# Mutating a minibinder against a halobacterial DUF7344 protein

The starting design is a 65-residue minibinder that rests its first and third helices against a DUF7344 domain-containing protein from Halobacteria.

Target, possibly one domain of the protein: MKELQKISLSLNDSFEALSNSRRRRVILLISRSKEPIPASDLAREIAANENQIDPNQVTGKQRSRVYIALIQSHLGLLDGLGVVEFDERAKLVAETDNTQPLANYIELLRRNCNVERGGT

Starting design: SSEEELIEILRNIAIYKYVMFSDFPPGKRKPVKKELFSLAEILMKSKNEFNREVGRVIKEKAKKL

The two are predicted to dock like this:
Amino acid sequence: MKELQKISLSLNDSFEALSNSRRRRVILLISRSKEPIPASDLAREIAANENQIDPNQVTGKQRSRVYIALIQSHLGLLDGLGVVEFDERAKLVAETDNTQPLANYIELLRRNCNVERGGT
Amino acid sequence: SSEEELIEILRNIAIYKYVMFSDFPPGKRKPVKKELFSLAEILMKSKNEFNREVGRVIKEKAKKL
């Protein structure tokens, strides 16, 4: 039996994935990992970034607030769009063929638009 | 060619402003939303199909901001 595989991502879906700071951070973190990442570790890294502290300084409360948002909303959305693969039982998040292109695009946008902000 | 280079820069600015919209301070959001519509109209006139599609998508999504 042939398996139909669709790995294309529309602009509409790409913009939906990218239009949230936590989802952008998930995409970047997953793109940099050779291994699936536990959702709890993603929550810690995101909480550290939001509070401008080292990940080892993140409190359980700070991490839990991010973790709940990831589990209830963002990871399901990213999985449904094919941006990441979310194993709901293991709470593990892995890359897909779409993860790295979107991560590269996030970096491109920040680099180009920051330069123009600082011009005349 | 230089016109299309400028449109490509404006495309990147429009995408950045849309995807980062919730990161802007509340007081700056109305001007950014207005700018998104102006940028979308410019992009929809581009000779490049990708730029036109970006313009159409941003226009529709900005309505919901």

Helix 1 lays Ile15, Tyr16, Tyr18, Val19 and Met20 across a largely hydrophobic surface around target Phe15, Leu18 and Leu109, while binder Asp23 pairs with target Arg24. Helix 3 covers target Leu11, Asn12 and Phe15. All structures and outcomes here are computed predictions about the interface, not measurements.

## Helix 3 at target Asn12

The first candidate carries Ile9→Leu and Lys61→Glu. Predicted binding is much weaker, and the model cannot place the binder reliably. Ile9 has no stable target contact, whereas Lys61 hydrogen-bonds to target Asn12 and lies against target Phe15. Replacing that long, positive side chain with a shorter acid is the likelier cause.

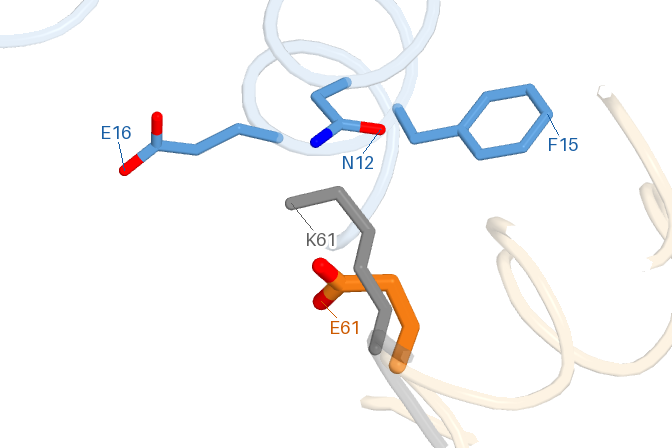
Lys61→Glu, with the old side chain gray, the new one orange, and target Asn12, Phe15 and Glu16 blue. Here and below, any dashes link polar atoms that lie close in one sampled model; a bond that most other predictions lack is treated as absent in the text.

## The face of helix 1

Tyr18→Phe with Ser22→Asp gives a large predicted gain. Phe18 keeps the tyrosine's contacts with target Phe15 and Ser19. Where Ser22 only grazes target Ser19, Asp22 meets target Asn20, hydrogen-bonds to the backbone and side chain of target Ser21, and forms a salt bridge with target Arg24. A carboxylate suits this site at the start of a helix and plausibly explains much of the gain, though neither mutation is tested alone. Binder Val19 and Met20 also reach target Leu109. This becomes the working design.

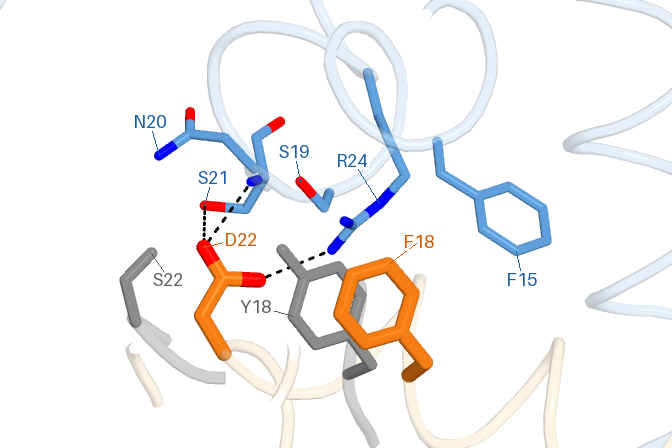
Ser22→Asp and Tyr18→Phe beside target Phe15, Ser19, Asn20, Ser21 and Arg24.

With Tyr16→His and Lys28→Tyr, the modelled interaction gets weaker. His16 still touches target Cys113 but loses target Leu109, suggesting that the smaller, more polar ring covers this patch less well. Position 28, on helix 2, has no lasting target contact in either form.

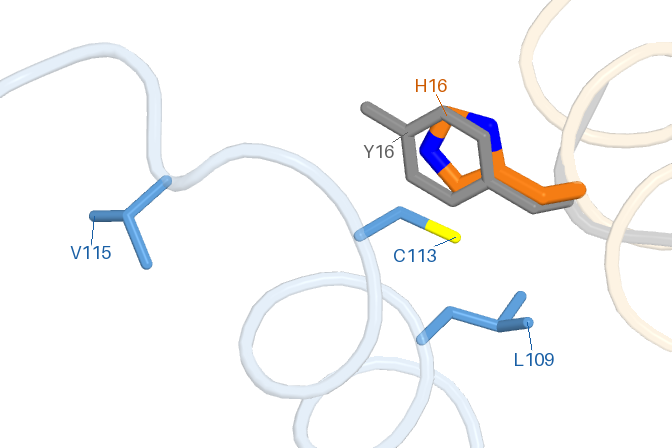
Tyr16→His near target Leu109, Cys113 and Val115.

The candidate with Ile15→Leu and Val19→Glu is far less likely to bind, by the model, and has no dependable pose. In the working design, Ile15 lies against target Phe15 and Tyr105, and Val19 against target Leu18 and Leu109. Burying a charge between those leucines is probably costly, and reshaping position 15 may add to it.

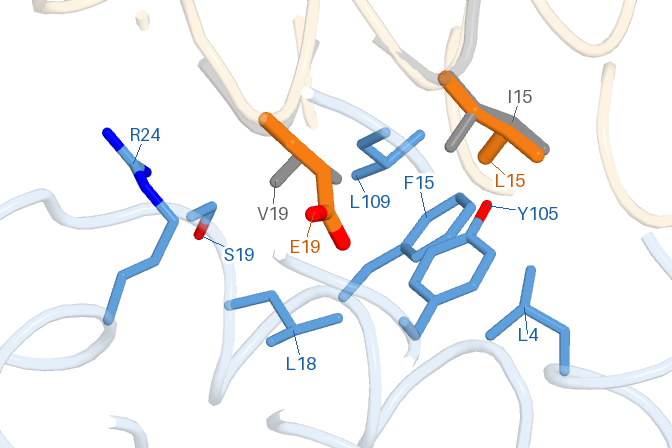
Val19→Glu and Ile15→Leu, laid onto the earlier pose, among target Phe15, Leu18, Tyr105 and Leu109.

Val19→Met plus Asp23→Gln brings a large predicted loss. Met19 keeps the valine's contacts and adds target Phe15, but Gln23 trades the salt bridge with target Arg24 for a hydrogen bond to target Ser21. Binder Met20 loses target Arg24 and Leu109, and binder Asp22 loses target Asn20. Both the missing charge and crowding by methionine could contribute.

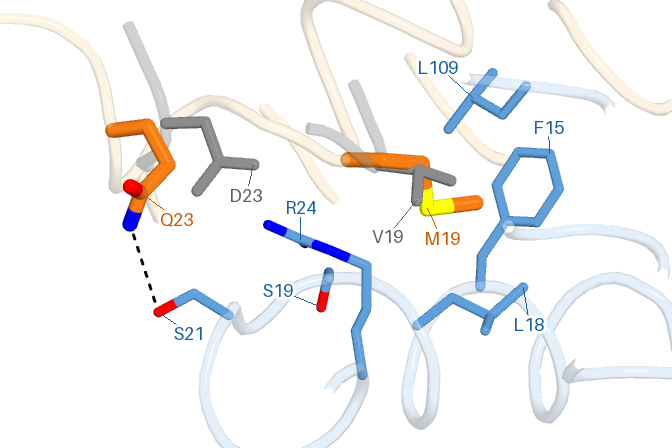
Val19→Met and Asp23→Gln with target Phe15, Leu18, Ser21, Arg24 and Leu109.

## The target's N-terminal stretch and the Arg24 patch

Arg11→Lys and Glu53→Pro together are predicted to be harmful. Lys11 touches target Met1 as the arginine does, while Pro53 nearly loses the glutamate's contact with target Leu11. Proline lacks a backbone amide hydrogen, so it may also distort helix 3.

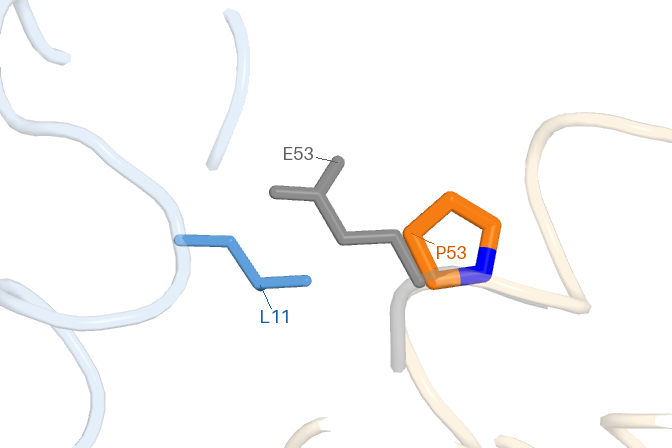
Glu53→Pro next to target Leu11.

Next come Asp23→Gln and Phe50→Ile, and predicted binding is weaker. The salt bridge from position 23 to target Arg24 disappears again. Phe50 rests on target Met1, Leu4 and Gln5 in the working design, a patch the smaller isoleucine only skims. Binder Met20 also exchanges target Leu109 for Arg110. Either mutation could account for the loss.

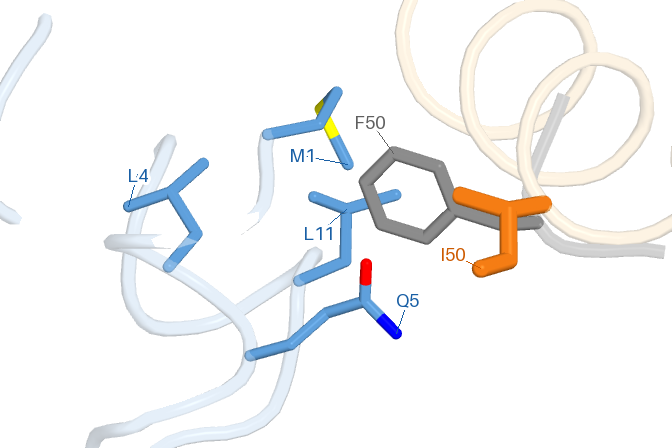
Phe50→Ile facing target Met1, Leu4, Gln5 and Leu11.

Pairing Asp22→Gln with Lys28→Glu makes the modelled interaction much weaker. Gln22 merely brushes target Ser19 and Asn20, without the aspartate's bonds to target Ser21 and Arg24. Binder Phe18 loses target Ser19, and binder Met20 loses target Leu109. Since position 28 still has no stable contact, the result points to a need for a short acid at 22.

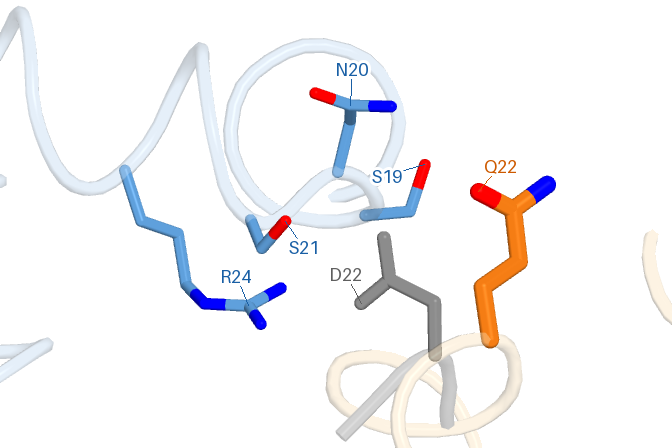
Asp22→Gln alongside target Ser19, Asn20, Ser21 and Arg24.

## From target Met1 to Phe15

Phe18→Tyr with Glu53→Arg is a predicted loss. Position 18 stays on target Phe15 and Ser19, and position 53 on target Leu11, so their own contacts do not explain it. Elsewhere, binder Lys61 loses its hydrogen bond to target Asn12, which may contribute.

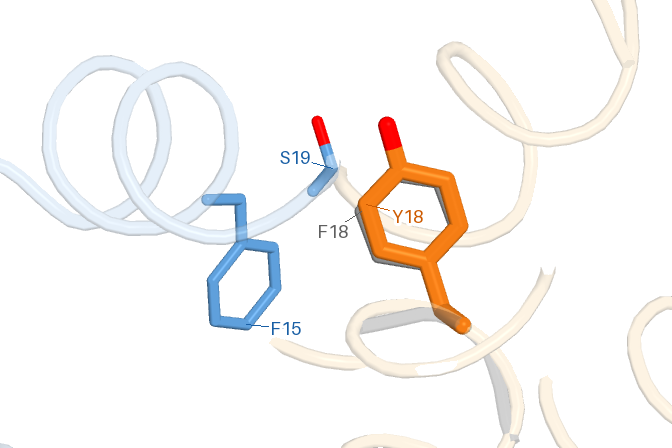
Phe18→Tyr with target Phe15 and Ser19.

Arg11→Trp and Lys28→His leave the design less likely to bind, by the model. Position 11 moves from target Met1 to Lys2, and position 28 remains without a steady partner. Binder Glu8 even gains a salt bridge with target Lys2, so the contacts offer no clear reason.

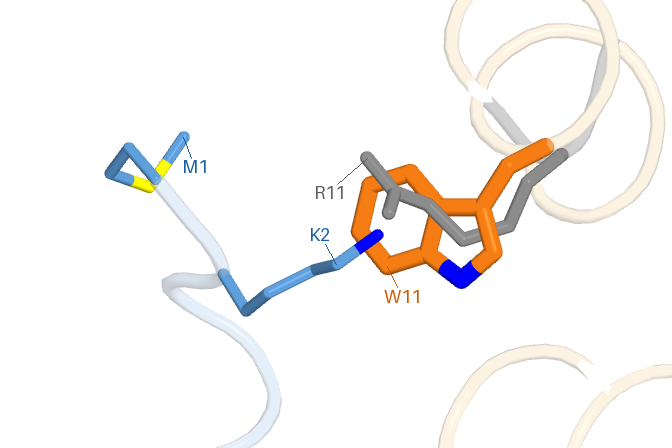
Arg11→Trp near target Met1 and Lys2.

For Phe18→Met with Phe50→Trp, predicted binding is weaker. Met18 keeps target Phe15 but loses Ser19, and Trp50 exchanges target Met1 for Leu11. Binder Arg11 gains a hydrogen bond to the target Met1 backbone, and binder Val19 reaches target Phe15. However, binder Asp22 loses its bond to the target Ser21 side chain, and binder Glu53 leaves target Leu11. The new contacts apparently do not compensate.

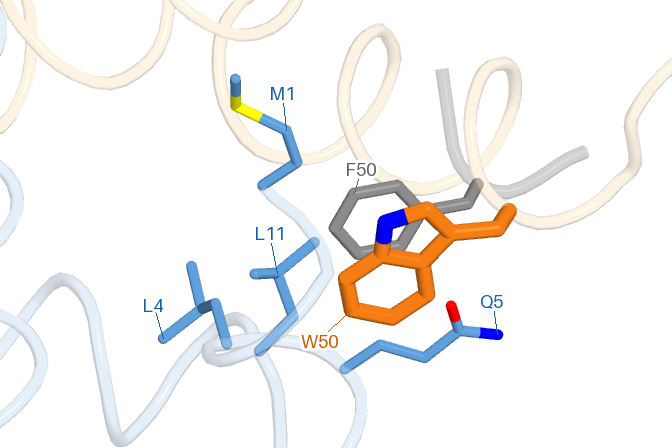
Phe50→Trp among target Met1, Leu4, Gln5 and Leu11.

Ile15→His and Val57→Thr are predicted to be very harmful, and no convincing complex emerges. Ile15 normally meets target Phe15 and Tyr105, while Val57 meets target Leu11 and Phe15. Both mutations bring polar groups to this hydrophobic patch, where they would probably shed water without finding new hydrogen bonds.

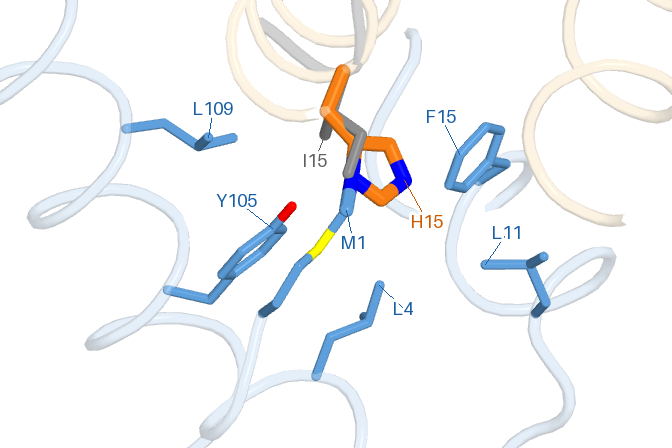
Ile15→His with target Leu11, Phe15, Tyr105 and Leu109.

## Around target Leu109

With Met20→Phe and Lys30→Pro, predicted binding is stronger. Phe20 keeps the methionine's contacts with target Arg24 and Leu109 and adds target Ile106 and Arg110. The broad ring plausibly fills the space between the aliphatic residues and the arginine stems more completely. Position 30 has no stable target contact before or after, although proline could act indirectly through helix 2. Both mutations join the working design.

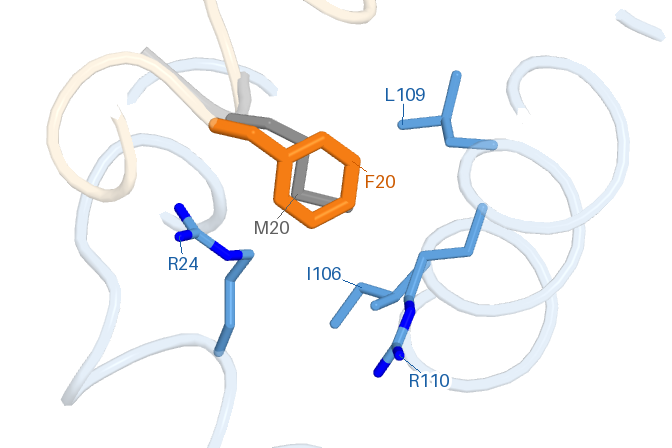
Met20→Phe among target Arg24, Ile106, Leu109 and Arg110.

Tyr16→Val plus Val19→Ser produces a large predicted loss, leaving the binder's placement uncertain. Tyr16 covers target Leu109 and Cys113 in the working design, and Val19 covers target Leu18 and Leu109. Shrinking both, and making position 19 polar, probably removes too much hydrophobic surface.

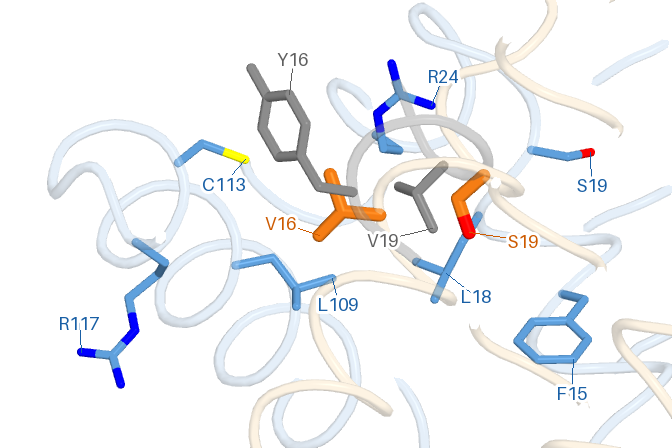
Val19→Ser and Tyr16→Val near target Leu18, Arg24, Leu109 and Cys113.

After Phe20→Gln and Val57→Ser, the modelled interaction gets far weaker, with no trustworthy pose. An amide replaces the ring that lies against target Ile106 and Leu109, and a small hydroxyl side chain replaces the valine on target Phe15. Lost nonpolar packing on both helices is a reasonable explanation.

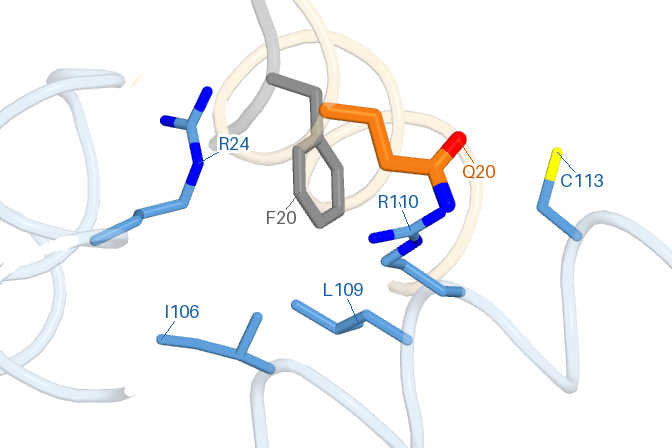
Phe20→Gln, laid onto the earlier pose, with target Arg24, Ile106, Leu109 and Arg110.

## The edge at target Met1

Arg11→Glu with Phe50→Arg makes predicted binding much weaker. Both positions still touch target Met1, but Arg50 lacks the phenylalanine's contact with target Leu11. Farther away, binder Val19 loses target Leu109, binder Phe20 loses target Ile106, and binder Asp22 loses its bond to the target Ser21 side chain. Changing charges at this edge may shift how helix 1 sits.

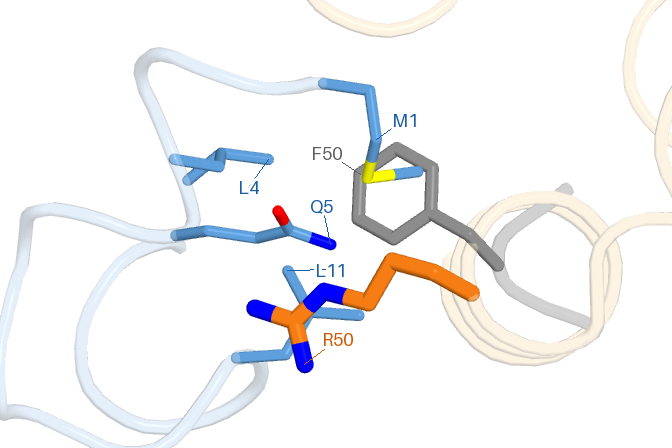
Phe50→Arg beside target Met1, Leu4, Gln5 and Leu11.

## The whole interface

The best design carries Tyr18→Phe, Met20→Phe, Ser22→Asp and Lys30→Pro. Its predicted binding is much stronger than that of the starting design, and its interface is modelled with confidence.

Final design: SSEEELIEILRNIAIYKFVFFDDFPPGKRPPVKKELFSLAEILMKSKNEFNREVGRVIKEKAKKL

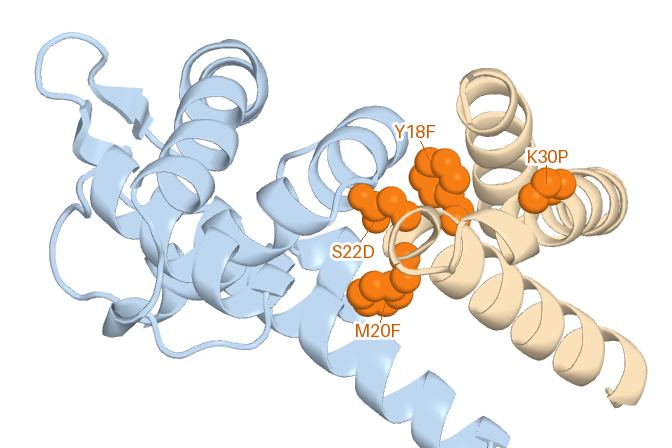
The final complex, with the target pale blue, the binder pale orange, and side chains that differ from the start as orange spheres.

Because the mutations come in pairs, preferences at single positions are inferences. The predictions favor a hydrophobic center on helix 1: Ile15 and Phe18 against target Phe15, a compact Val19 between target Leu18 and Leu109, and large aromatic rings at 16 and 20 around target Leu109. Beside it they favor short acids, with Asp22 bonding to target Ser21 and both Asp22 and Asp23 pairing with target Arg24.

On helix 3, the favored arrangement has nonpolar Phe50, Val54, Val57 and Ile58 over target Leu11 and Phe15, with positive Lys61 reaching target Asn12 and Glu16. The predictions argue against polar or charged groups in the hydrophobic center, neutral amides at 22 or 23, replacing Phe50, proline at 53, and an acid at 61.